The target is a type I restriction-modification DNA specificity domain protein from Eubacteriales, possibly one domain of a larger chain. Its site lies mainly along a helical stretch near the C-terminus, faced here by a 76-residue helical minibinder. All structures and binding outcomes below are computed, not measured.

Target sequence: MELLLEQISQITHGVVLNRIKPKVQSEGIEYPILSISQLLDEENGITDYEVPSVFVDKKKVGNLNLAREHSIVIGLTSFHRAAVLEKQHEGKIIPSNFVSIEFHNGIMDPYYFAWYFNEHPEIKLQRAIAIQGNSSVKVLSIHMIRQLMIECPDLATQMSIGKLYYYQKRKRLLLMERMKLEKSVLSEEMMQYLKKL

Starting binder: MSSVEFLRELLQRDFGEKIEDKDAKIDPIEYMFLKEMKSDANKMMAKRDLLDKKEQKELKEILKKAEKLIKRYEKQ

Predicted starting complex, target first:
């Protein structure tokens, strides 16, 4: 069964950072911010990246879009993929180069959606059709995202696919670490061989 | 971040709740991933001369936890 994404979720644009700044920085509240570079670093096994922050006008704290564990973010200006936010991102401001997606209870597994959006040919087709109707093709629009049709099998099927997708990405990280270890072992062996001369 | 610390963090992130909840079941996909982690931990242990004493202790802890979860699956 295909469902319209905006009917099964709350889709929220990220915050324009300039609009939430305090007049006096010392009177604001500091919040960490999510960035595309953090998401890219995590895909490459880098977890000790820098997390920038901004000060927020106390009167505008209610206008924030804050990251929650298992929310989806999609980069609008770049990083045109869906990422499921994990615990380390909780409470970060989601800036305006993202959209965030919160699914209604029991409708969609977030890792299934991330797989579907990122890899399924039907999404590539829907994006291609939307681009043909627009003169500017380098930026995803929130309107296009709201209009996506998503295949929604039963939740058990979604969870099975989502778990496979999750562990596919984890296995990639494990393999990258294995390669680093093997290189280090071989380097040590070459150094020991040289010392025996 | 060291390879031992990476493996410890991965185990904790993916299986930490199941380590604490002895009634939690392990599914076949988790079992396969746990066997991969155990295999990697054993490779690191075979080269323990490259590890400091703290890393060797952490690696033994990783192996213990992974084996416990693997045995849980095999008894299900």
């Amino acid at each position: 069964m295909e469902l319209l994404l905006e009917q099964i979720s709350q889709i929220t644009h990220g915050v324009v950072l300039n609009r939430i700044k305090p007049k006096v920085q010392s009177e604001g509240i500091e919040y960490p911010i999510l960035s595309i570079s953090q998401l890219l670093d995590e895909e490459n096994g880098i977890t000790d990246y820098e997390v920038p922050s901004v000060f927020v006008d106390k009167k505008k704290v209610g206008n924030l879009n804050l990251a929650r564990e298992h929310s989806i973010v999609i980069g609008l200006t770049s990083f045109h993929r869906a990422a499921v936010l994990e615990k380390q991102h909780e409470g970060k401001i989601i800036p305006s180069n993202f959209v965030s997606i919160e699914f209604h209870n029991g409708i969609m597994d977030p890792y299934y959606f991330a797989w579907y959006f990122n890899e399924h040919p039907e999404i590539k087709l829907q994006r291609a059709i939307a681009i043909q109707g627009n003169s500017s093709v380098k930026v995803l629009s929130i309107h296009m995202i709201r209009q996506l049709m998503i295949e929604c099998p039963d939740l058990a099927t979604q969870m099975s696919i989502g778990k496979l997708y999750y562990y596919q990405k984890r296995k990639r990280l494990l393999l990258m670490e294995r390669m680093k270890l093997e290189k280090s072992v071989l380097s040590e062996e070459m150094m020991q061989y040289l010392k025996k001369l | 971040m060291s390879s031992v610390e990476f493996l410890r963090e991965l185990l904790q992130r993916d299986f930490g709740e199941k380590i604490e909840d002895k009634d939690a079941k392990i599914d076949p996909i988790e079992y396969m991933f746990l066997k991969e982690m155990k295999s990697d931990a054993n490779k690191m242990m075979a080269k323990r001369d490259l590890l400091d004493k703290k890393e060797q202790k952490e690696l033994k802890e990783i192996l213990k936890k992974a084996e416990k979860l693997i045995k849980r699956y095999e008894k299900q």

The site runs from target Ser160 to Glu189, with Glu86 contributing from a loop. Each variant is compared with the parent sequence, meaning the best design so far. Edited residues always belong to the binder.

## Positions 47 and 50

Problem: In the second helix, Lys47 rests on target Val185, and Leu50 on Val185 and Glu188. Should I worry that Lys47Leu + Leu50Tyr might wreck binding?

Solution: No, predicted binding improves greatly, and this becomes the parent sequence. Leu47 covers target Leu181, Glu182 and Val185, while Tyr50 keeps the old contacts and hydrogen-bonds to Glu189. Better nonpolar coverage and the added bond plausibly help, though their shares cannot be separated.

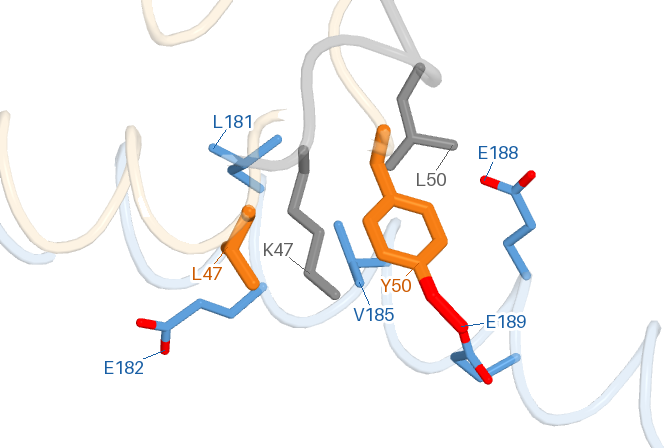
Lys47Leu + Leu50Tyr near target Leu181, Val185 and Glu189, with old side chains gray, new ones orange and target residues blue. These views use one predicted model apiece and draw its polar contacts as dashes; a bond that most other predictions lack is treated as absent in the text.

## Positions 40 and 43

Problem: Asp40 forms a salt bridge with target Arg178, and Lys43 lies against that same positive residue. Would Asp40Glu + Lys43Asp count as affinity maturation?

Solution: No, predicted affinity erodes sharply. Both new acids pair with Arg178, which looks attractive, but binder Leu47 loses target Val185 and binder Tyr50 stops packing against Glu189. The new pairing may pull the helix from its better seat.

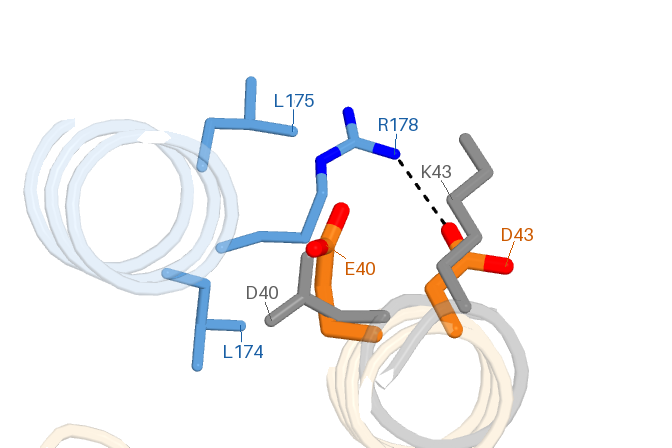
Asp40Glu + Lys43Asp beside target Leu174 and Arg178.

## Position 15

Problem: Phe15, in the first helix, only grazes target Tyr167. Does Phe15Ser weaken or strengthen the association?

Solution: It is predicted to weaken it greatly, leaving no reliable binding arrangement. So light a contact hardly explains this; the ring may also support the binder's own fold.

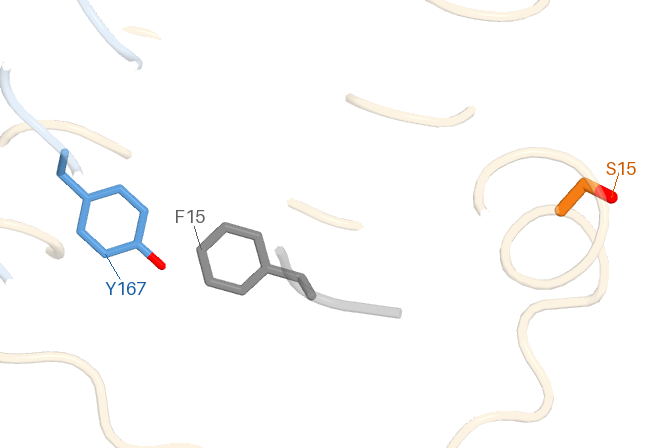
Phe15Ser laid onto the parent's pose, beside target Tyr167.

## Positions 13 and 50

Problem: Arg13 pairs with target Glu86 but sits near the like-charged Arg170. Tyr50 contacts target Val185, Glu188 and Glu189. Would you expect Arg13Glu + Tyr50Val to destabilise the complex?

Solution: Yes, the modelled complex is less stable. Glu13 trades the Glu86 salt bridge for one with Arg170, and Val50 reaches only Val185. The lost reach and hydrogen bond may be responsible, but the charge reversal could contribute.

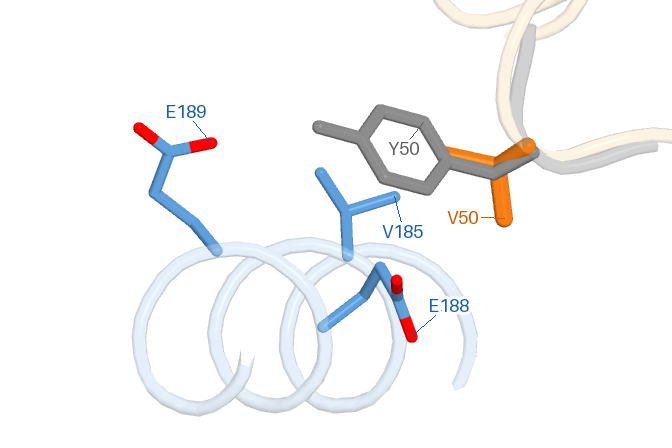
Tyr50Val beside target Val185, Glu188 and Glu189.

## Position 37

Problem: Met37, in the second helix, just brushes target Leu174. Does Met37Arg make the association less stable?

Solution: Yes, much less stable by prediction, with no trustworthy placement of the binder. Arginine probably suits this spot poorly, bringing positive charge beside a leucine on an already basic stretch of the target.

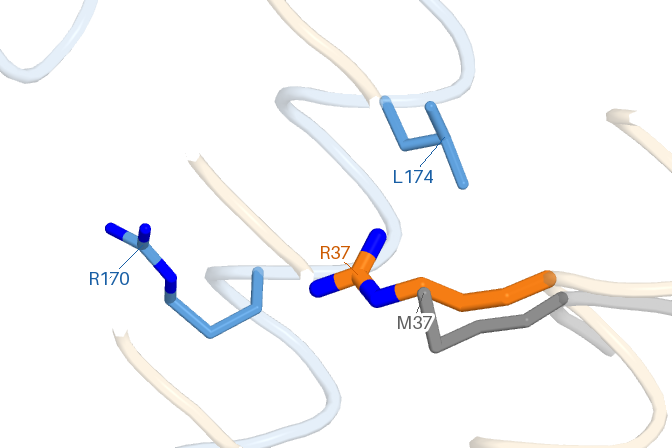
Met37Arg near target Arg170 and Leu174.

## Position 36

Problem: Glu36 lies against target Lys171 and forms a salt bridge with it. Should I worry that Glu36Asp might ruin binding?

Solution: No, predicted binding is about the same, and the parent sequence stays. Asp36 keeps both interactions, suggesting that the flexible lysine accommodates a shorter acid.

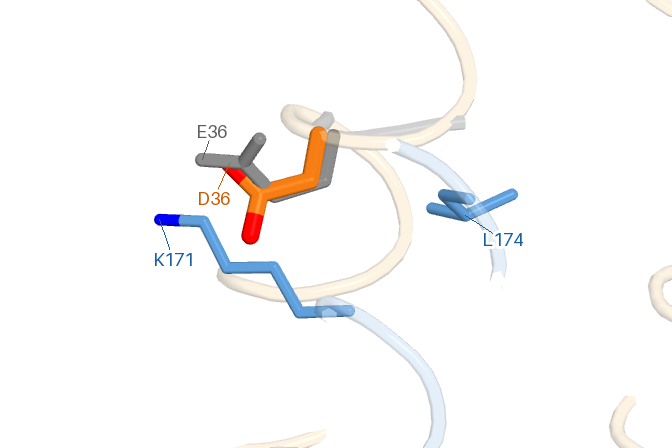
Glu36Asp near target Lys171 and Leu174.

## Positions 29 and 33

Problem: Ile29 sits against target Lys163, Leu164 and Tyr167, while Phe33 spans Tyr167, Arg170, Lys171 and Leu174. Is Ile29Leu + Phe33Ile an affinity-maturing change?

Solution: No, computed affinity falls steeply. The binder shifts, with Leu29 moving to target Ser160 and Ile161, and Ile33 taking over Ile29's former partners. Binder Asp14 also loses its hydrogen bond to target Tyr166. The new pair apparently cannot hold the helix in register.

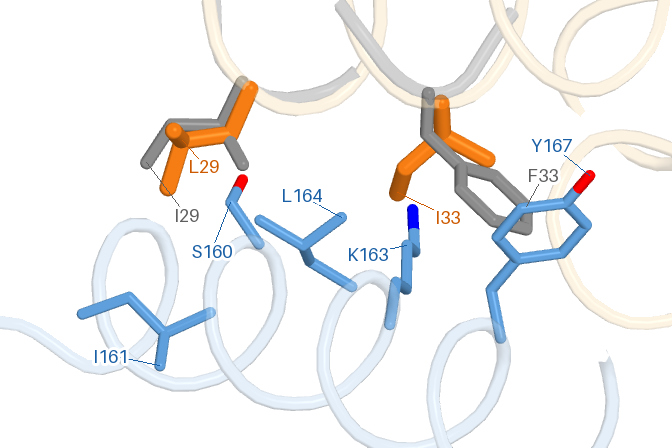
Ile29Leu + Phe33Ile with the old binder laid onto the new pose, near target Ser160, Ile161, Lys163, Leu164 and Tyr167.

## Positions 6 and 30

Problem: Phe6 lies on target Leu173 and Glu177. Glu30 pairs with target Lys163 and touches Tyr167. Does Phe6Lys + Glu30Tyr loosen or tighten the association?

Solution: It is predicted to loosen it severely, and no dependable pose emerges. One edit puts a charge where a ring covered leucine, and the other removes a salt-bridging acid. Either could be the cause.

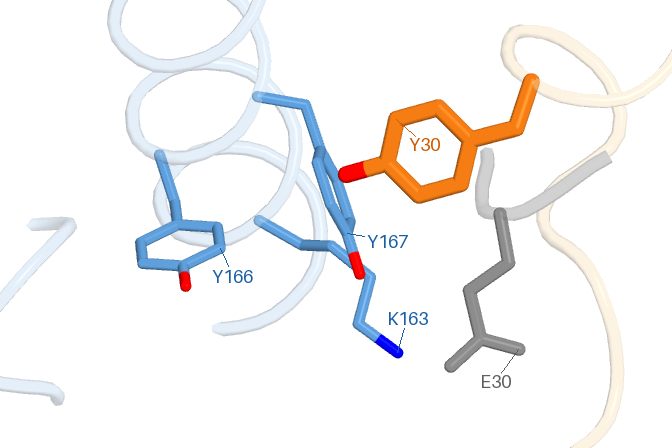
Glu30Tyr laid onto the parent's pose, near target Lys163, Tyr166 and Tyr167.

## Positions 14 and 15

Problem: Asp14 touches and hydrogen-bonds to target Tyr166, while Phe15 skims Tyr167. Would you expect Asp14Tyr + Phe15Tyr to destabilise the complex?

Solution: Yes, the predicted loss is large, and the binder's position becomes uncertain. A bulky ring may not fit where the small acid bonded, or a hydroxyl may be unwelcome at position 15.

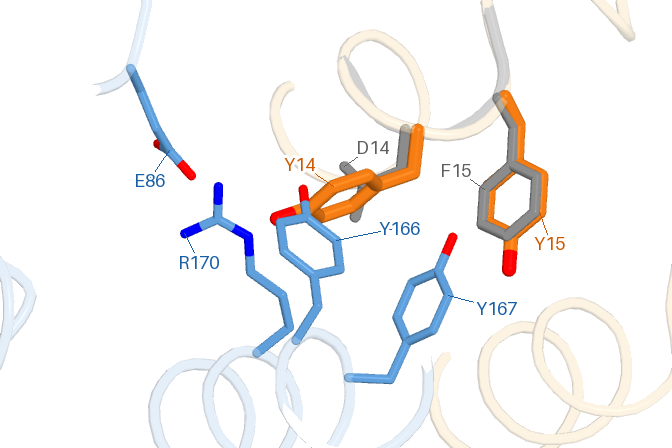
Asp14Tyr + Phe15Tyr laid onto the parent's pose, near target Glu86, Tyr166, Tyr167 and Arg170.

## Position 33

Problem: Phe33 lies across target Tyr167, Arg170, Lys171 and Leu174. Does Phe33Ile on its own make the association less stable?

Solution: Yes, modelled stability drops sharply. Ile33 again slides to target Lys163, Leu164 and Tyr167, and binder Ile29 and Glu30 lose Tyr167. This edit is therefore enough for a large loss, probably because a compact, branched side chain cannot cover the same surface as a flat ring.

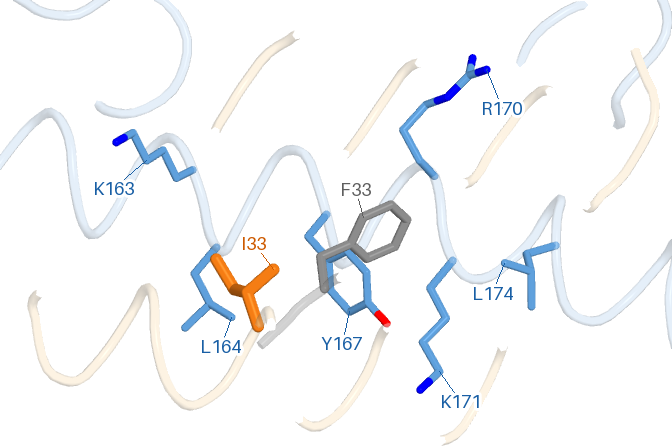
Phe33Ile among target Lys163, Leu164, Tyr167, Arg170, Lys171 and Leu174.

## Positions 29 and 30

Problem: Ile29 and Glu30 both contact target Lys163 and Tyr167, and Ile29 also meets Leu164. Should I fear that Ile29Tyr + Glu30Tyr might spoil binding?

Solution: Yes, binding is predicted to worsen greatly, with no convincing pose. Adjacent tyrosines may crowd this patch while leaving target Lys163 short of an acidic partner. Glu30Tyr has now featured in two large losses, though never alone.

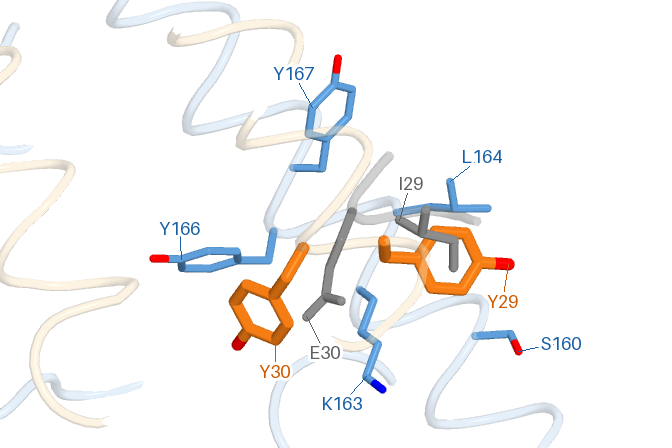
Ile29Tyr + Glu30Tyr near target Lys163, Leu164 and Tyr167.

## Position 50

Problem: Tyr50 covers target Val185 and Glu188 and hydrogen-bonds to Glu189. Would Tyr50Ser mature affinity?

Solution: No, expected affinity declines. Ser50 scarcely reaches Val185 and makes no bond to Glu189. Together with the valine variant, this suggests that the position needs tyrosine's length and surface, and that a hydroxyl alone is insufficient.

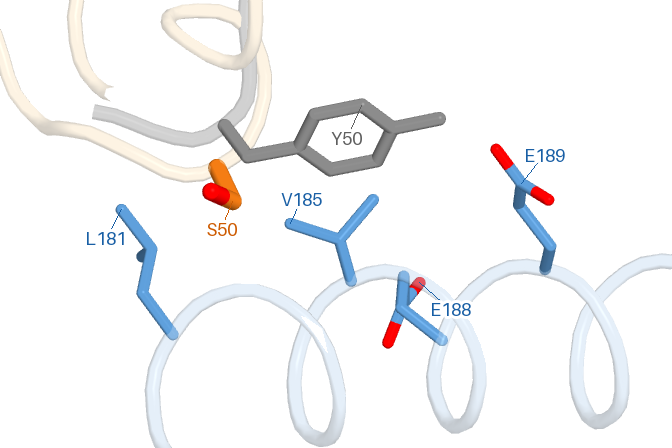
Tyr50Ser near target Val185, Glu188 and Glu189.

## Position 44

Problem: Met44, in the second helix, leans on target Arg178 and Leu181. Does Met44Thr weaken or strengthen the association?

Solution: It strengthens the predicted association and joins the parent sequence. Thr44 keeps Leu181 and hydrogen-bonds to Arg178, although binder Ser3 loses its bond to target Glu177. Threonine's methyl and hydroxyl seem well matched to a boundary between nonpolar and charged residues.

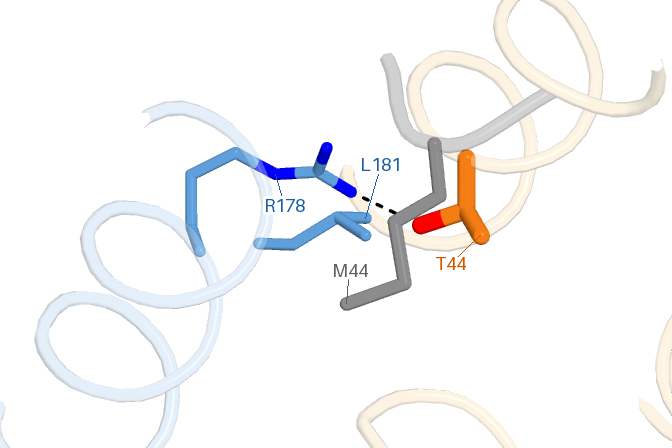
Met44Thr beside target Arg178 and Leu181.

## Position 15 again

Problem: Phe15 makes only glancing contact with target Tyr167. Would you expect Phe15Leu to destabilise the complex?

Solution: Yes, the computed complex is less stable. Leu15 has no lasting contact with the target. Leucine costs less than serine did, suggesting that nonpolar bulk helps here but phenylalanine fits best.

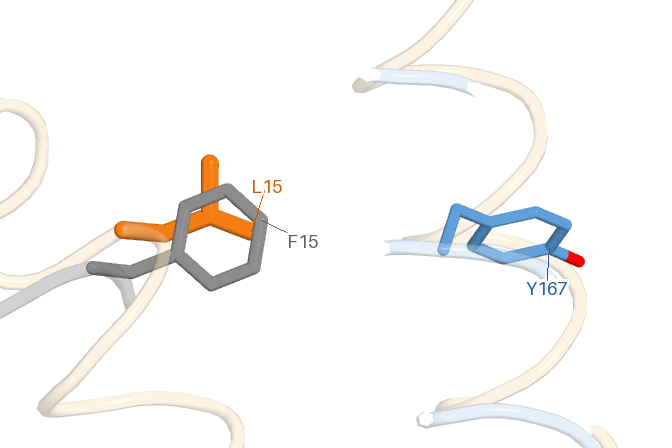
Phe15Leu beside target Tyr167.

## Positions 10 and 36

Problem: Leu10, in the first helix, rests on target Arg170, and Glu36 pairs with Lys171. Does Leu10Ala + Glu36Asp make the association less stable?

Solution: Yes, predicted stability falls a long way, and no credible pose remains. Since Glu36Asp alone was neutral earlier, the likelier cause is the gap left by alanine.

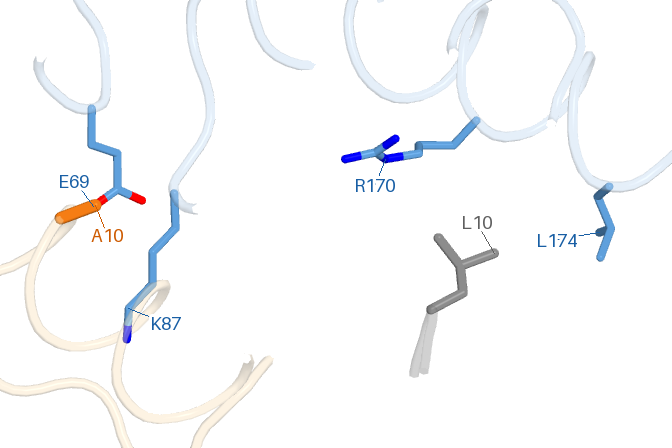
Leu10Ala laid onto the parent's pose, near target Arg170 and Leu174.

## Positions 10 and 36 again

Problem: Leu10 still touches target Arg170, and Glu36 still pairs with Lys171. Should I worry that Leu10Phe + Glu36Asp might wreck binding?

Solution: No, binding is predicted to improve, and both edits enter the parent sequence. Phe10 spreads across target Arg170, Leu173 and Leu174, Asp36 keeps its salt bridge, and binder Ser3 regains its bond to target Glu177. Given the earlier neutrality of Glu36Asp, the ring's broader packing probably supplies the gain.

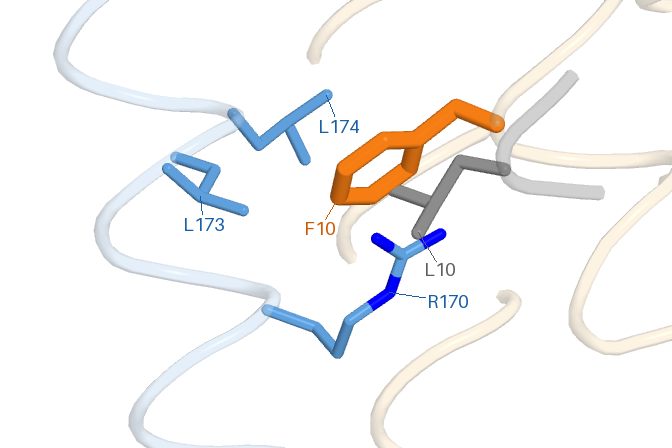
Leu10Phe against target Arg170, Leu173 and Leu174.

## Positions 10 and 13

Problem: Phe10 covers target Arg170, Leu173 and Leu174, while Arg13 pairs with Glu86 close to Arg170. Would Phe10Tyr + Arg13Glu count as affinity maturation?

Solution: No, modelled affinity erodes badly. The binder adopts a different pose in which neither new residue holds a steady contact. Losing the salt bridge to target Glu86 may contribute, but this variant cannot separate the edits.

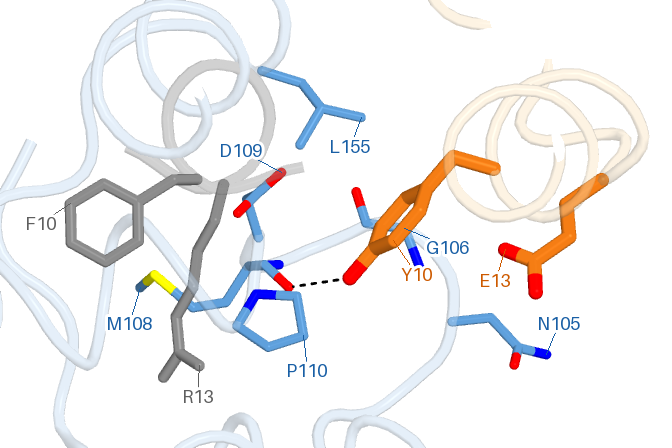
Phe10Tyr + Arg13Glu with the old binder laid onto the new pose, near target Asn105, Met108, Asp109, Pro110 and Leu155.

## Positions 3 and 10

Problem: Ser3 hydrogen-bonds to target Glu177 and touches Leu181, and Phe10 lies on Arg170, Leu173 and Leu174. Does Ser3Val + Phe10Tyr weaken or strengthen the association?

Solution: Neither, by prediction, so the parent sequence stays. Val3 nestles against target Glu177 and Arg178, and Tyr10 keeps Arg170 and Leu174. Tyrosine can thus be tolerated here, which points to Arg13Glu in the previous loss, unless Val3 is compensating.

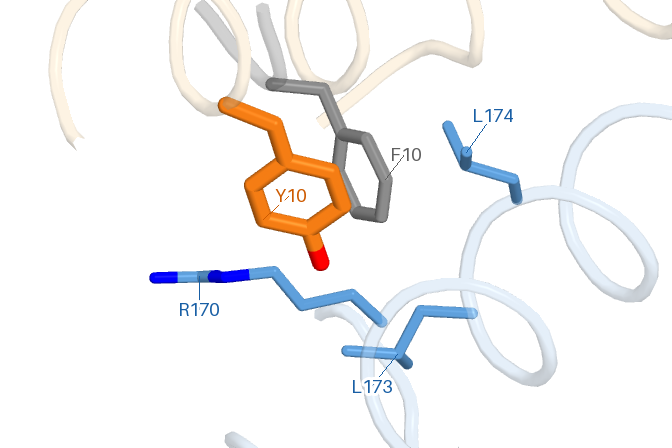
Phe10Tyr near target Arg170, Leu173 and Leu174.

## What this target wants

The best design overall carries Leu10Phe + Glu36Asp + Met44Thr + Lys47Leu + Leu50Tyr. Its interface is confidently modelled, and its predicted binding is far better than the starting binder's.

Final binder: MSSVEFLREFLQRDFGEKIEDKDAKIDPIEYMFLKDMKSDANKTMALRDYLDKKEQKELKEILKKAEKLIKRYEKQ

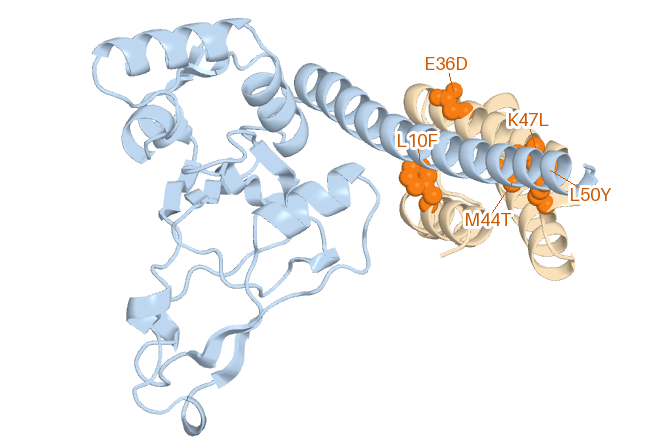
The final complex, with the target pale blue, the binder pale orange and side chains that differ from the start as orange spheres.

The predictions favor broad nonpolar coverage along the target helix. Binder Phe10 and Phe33 lie over the stretch from target Tyr167 to Leu174, flanked by binder Phe6 and Ile29, and phenylalanine is preferred at position 15 despite its modest contact. Farther along, the favored set is threonine at 44 for target Arg178 and Leu181, leucine at 47 for Leu181 and Val185, and tyrosine at 50 to reach Glu189.

Around this core, the favored design matches charges. Binder Asp14 meets target Tyr166 and Arg170, binder Asp27 and Glu30 meet target Lys163, either acid at 36 meets target Lys171, and binder Asp40 meets target Arg178. Binder Arg13 pairs with target Glu86.

The predictions disfavor smaller side chains at binder positions 10, 15, 33 and 50, and arginine at 37. From paired edits, they also caution against lysine at 6, tyrosine at 14, 29 or 30, and glutamate at 13. Extra salt bridges are no guarantee, as the acids crowded around target Arg178 show.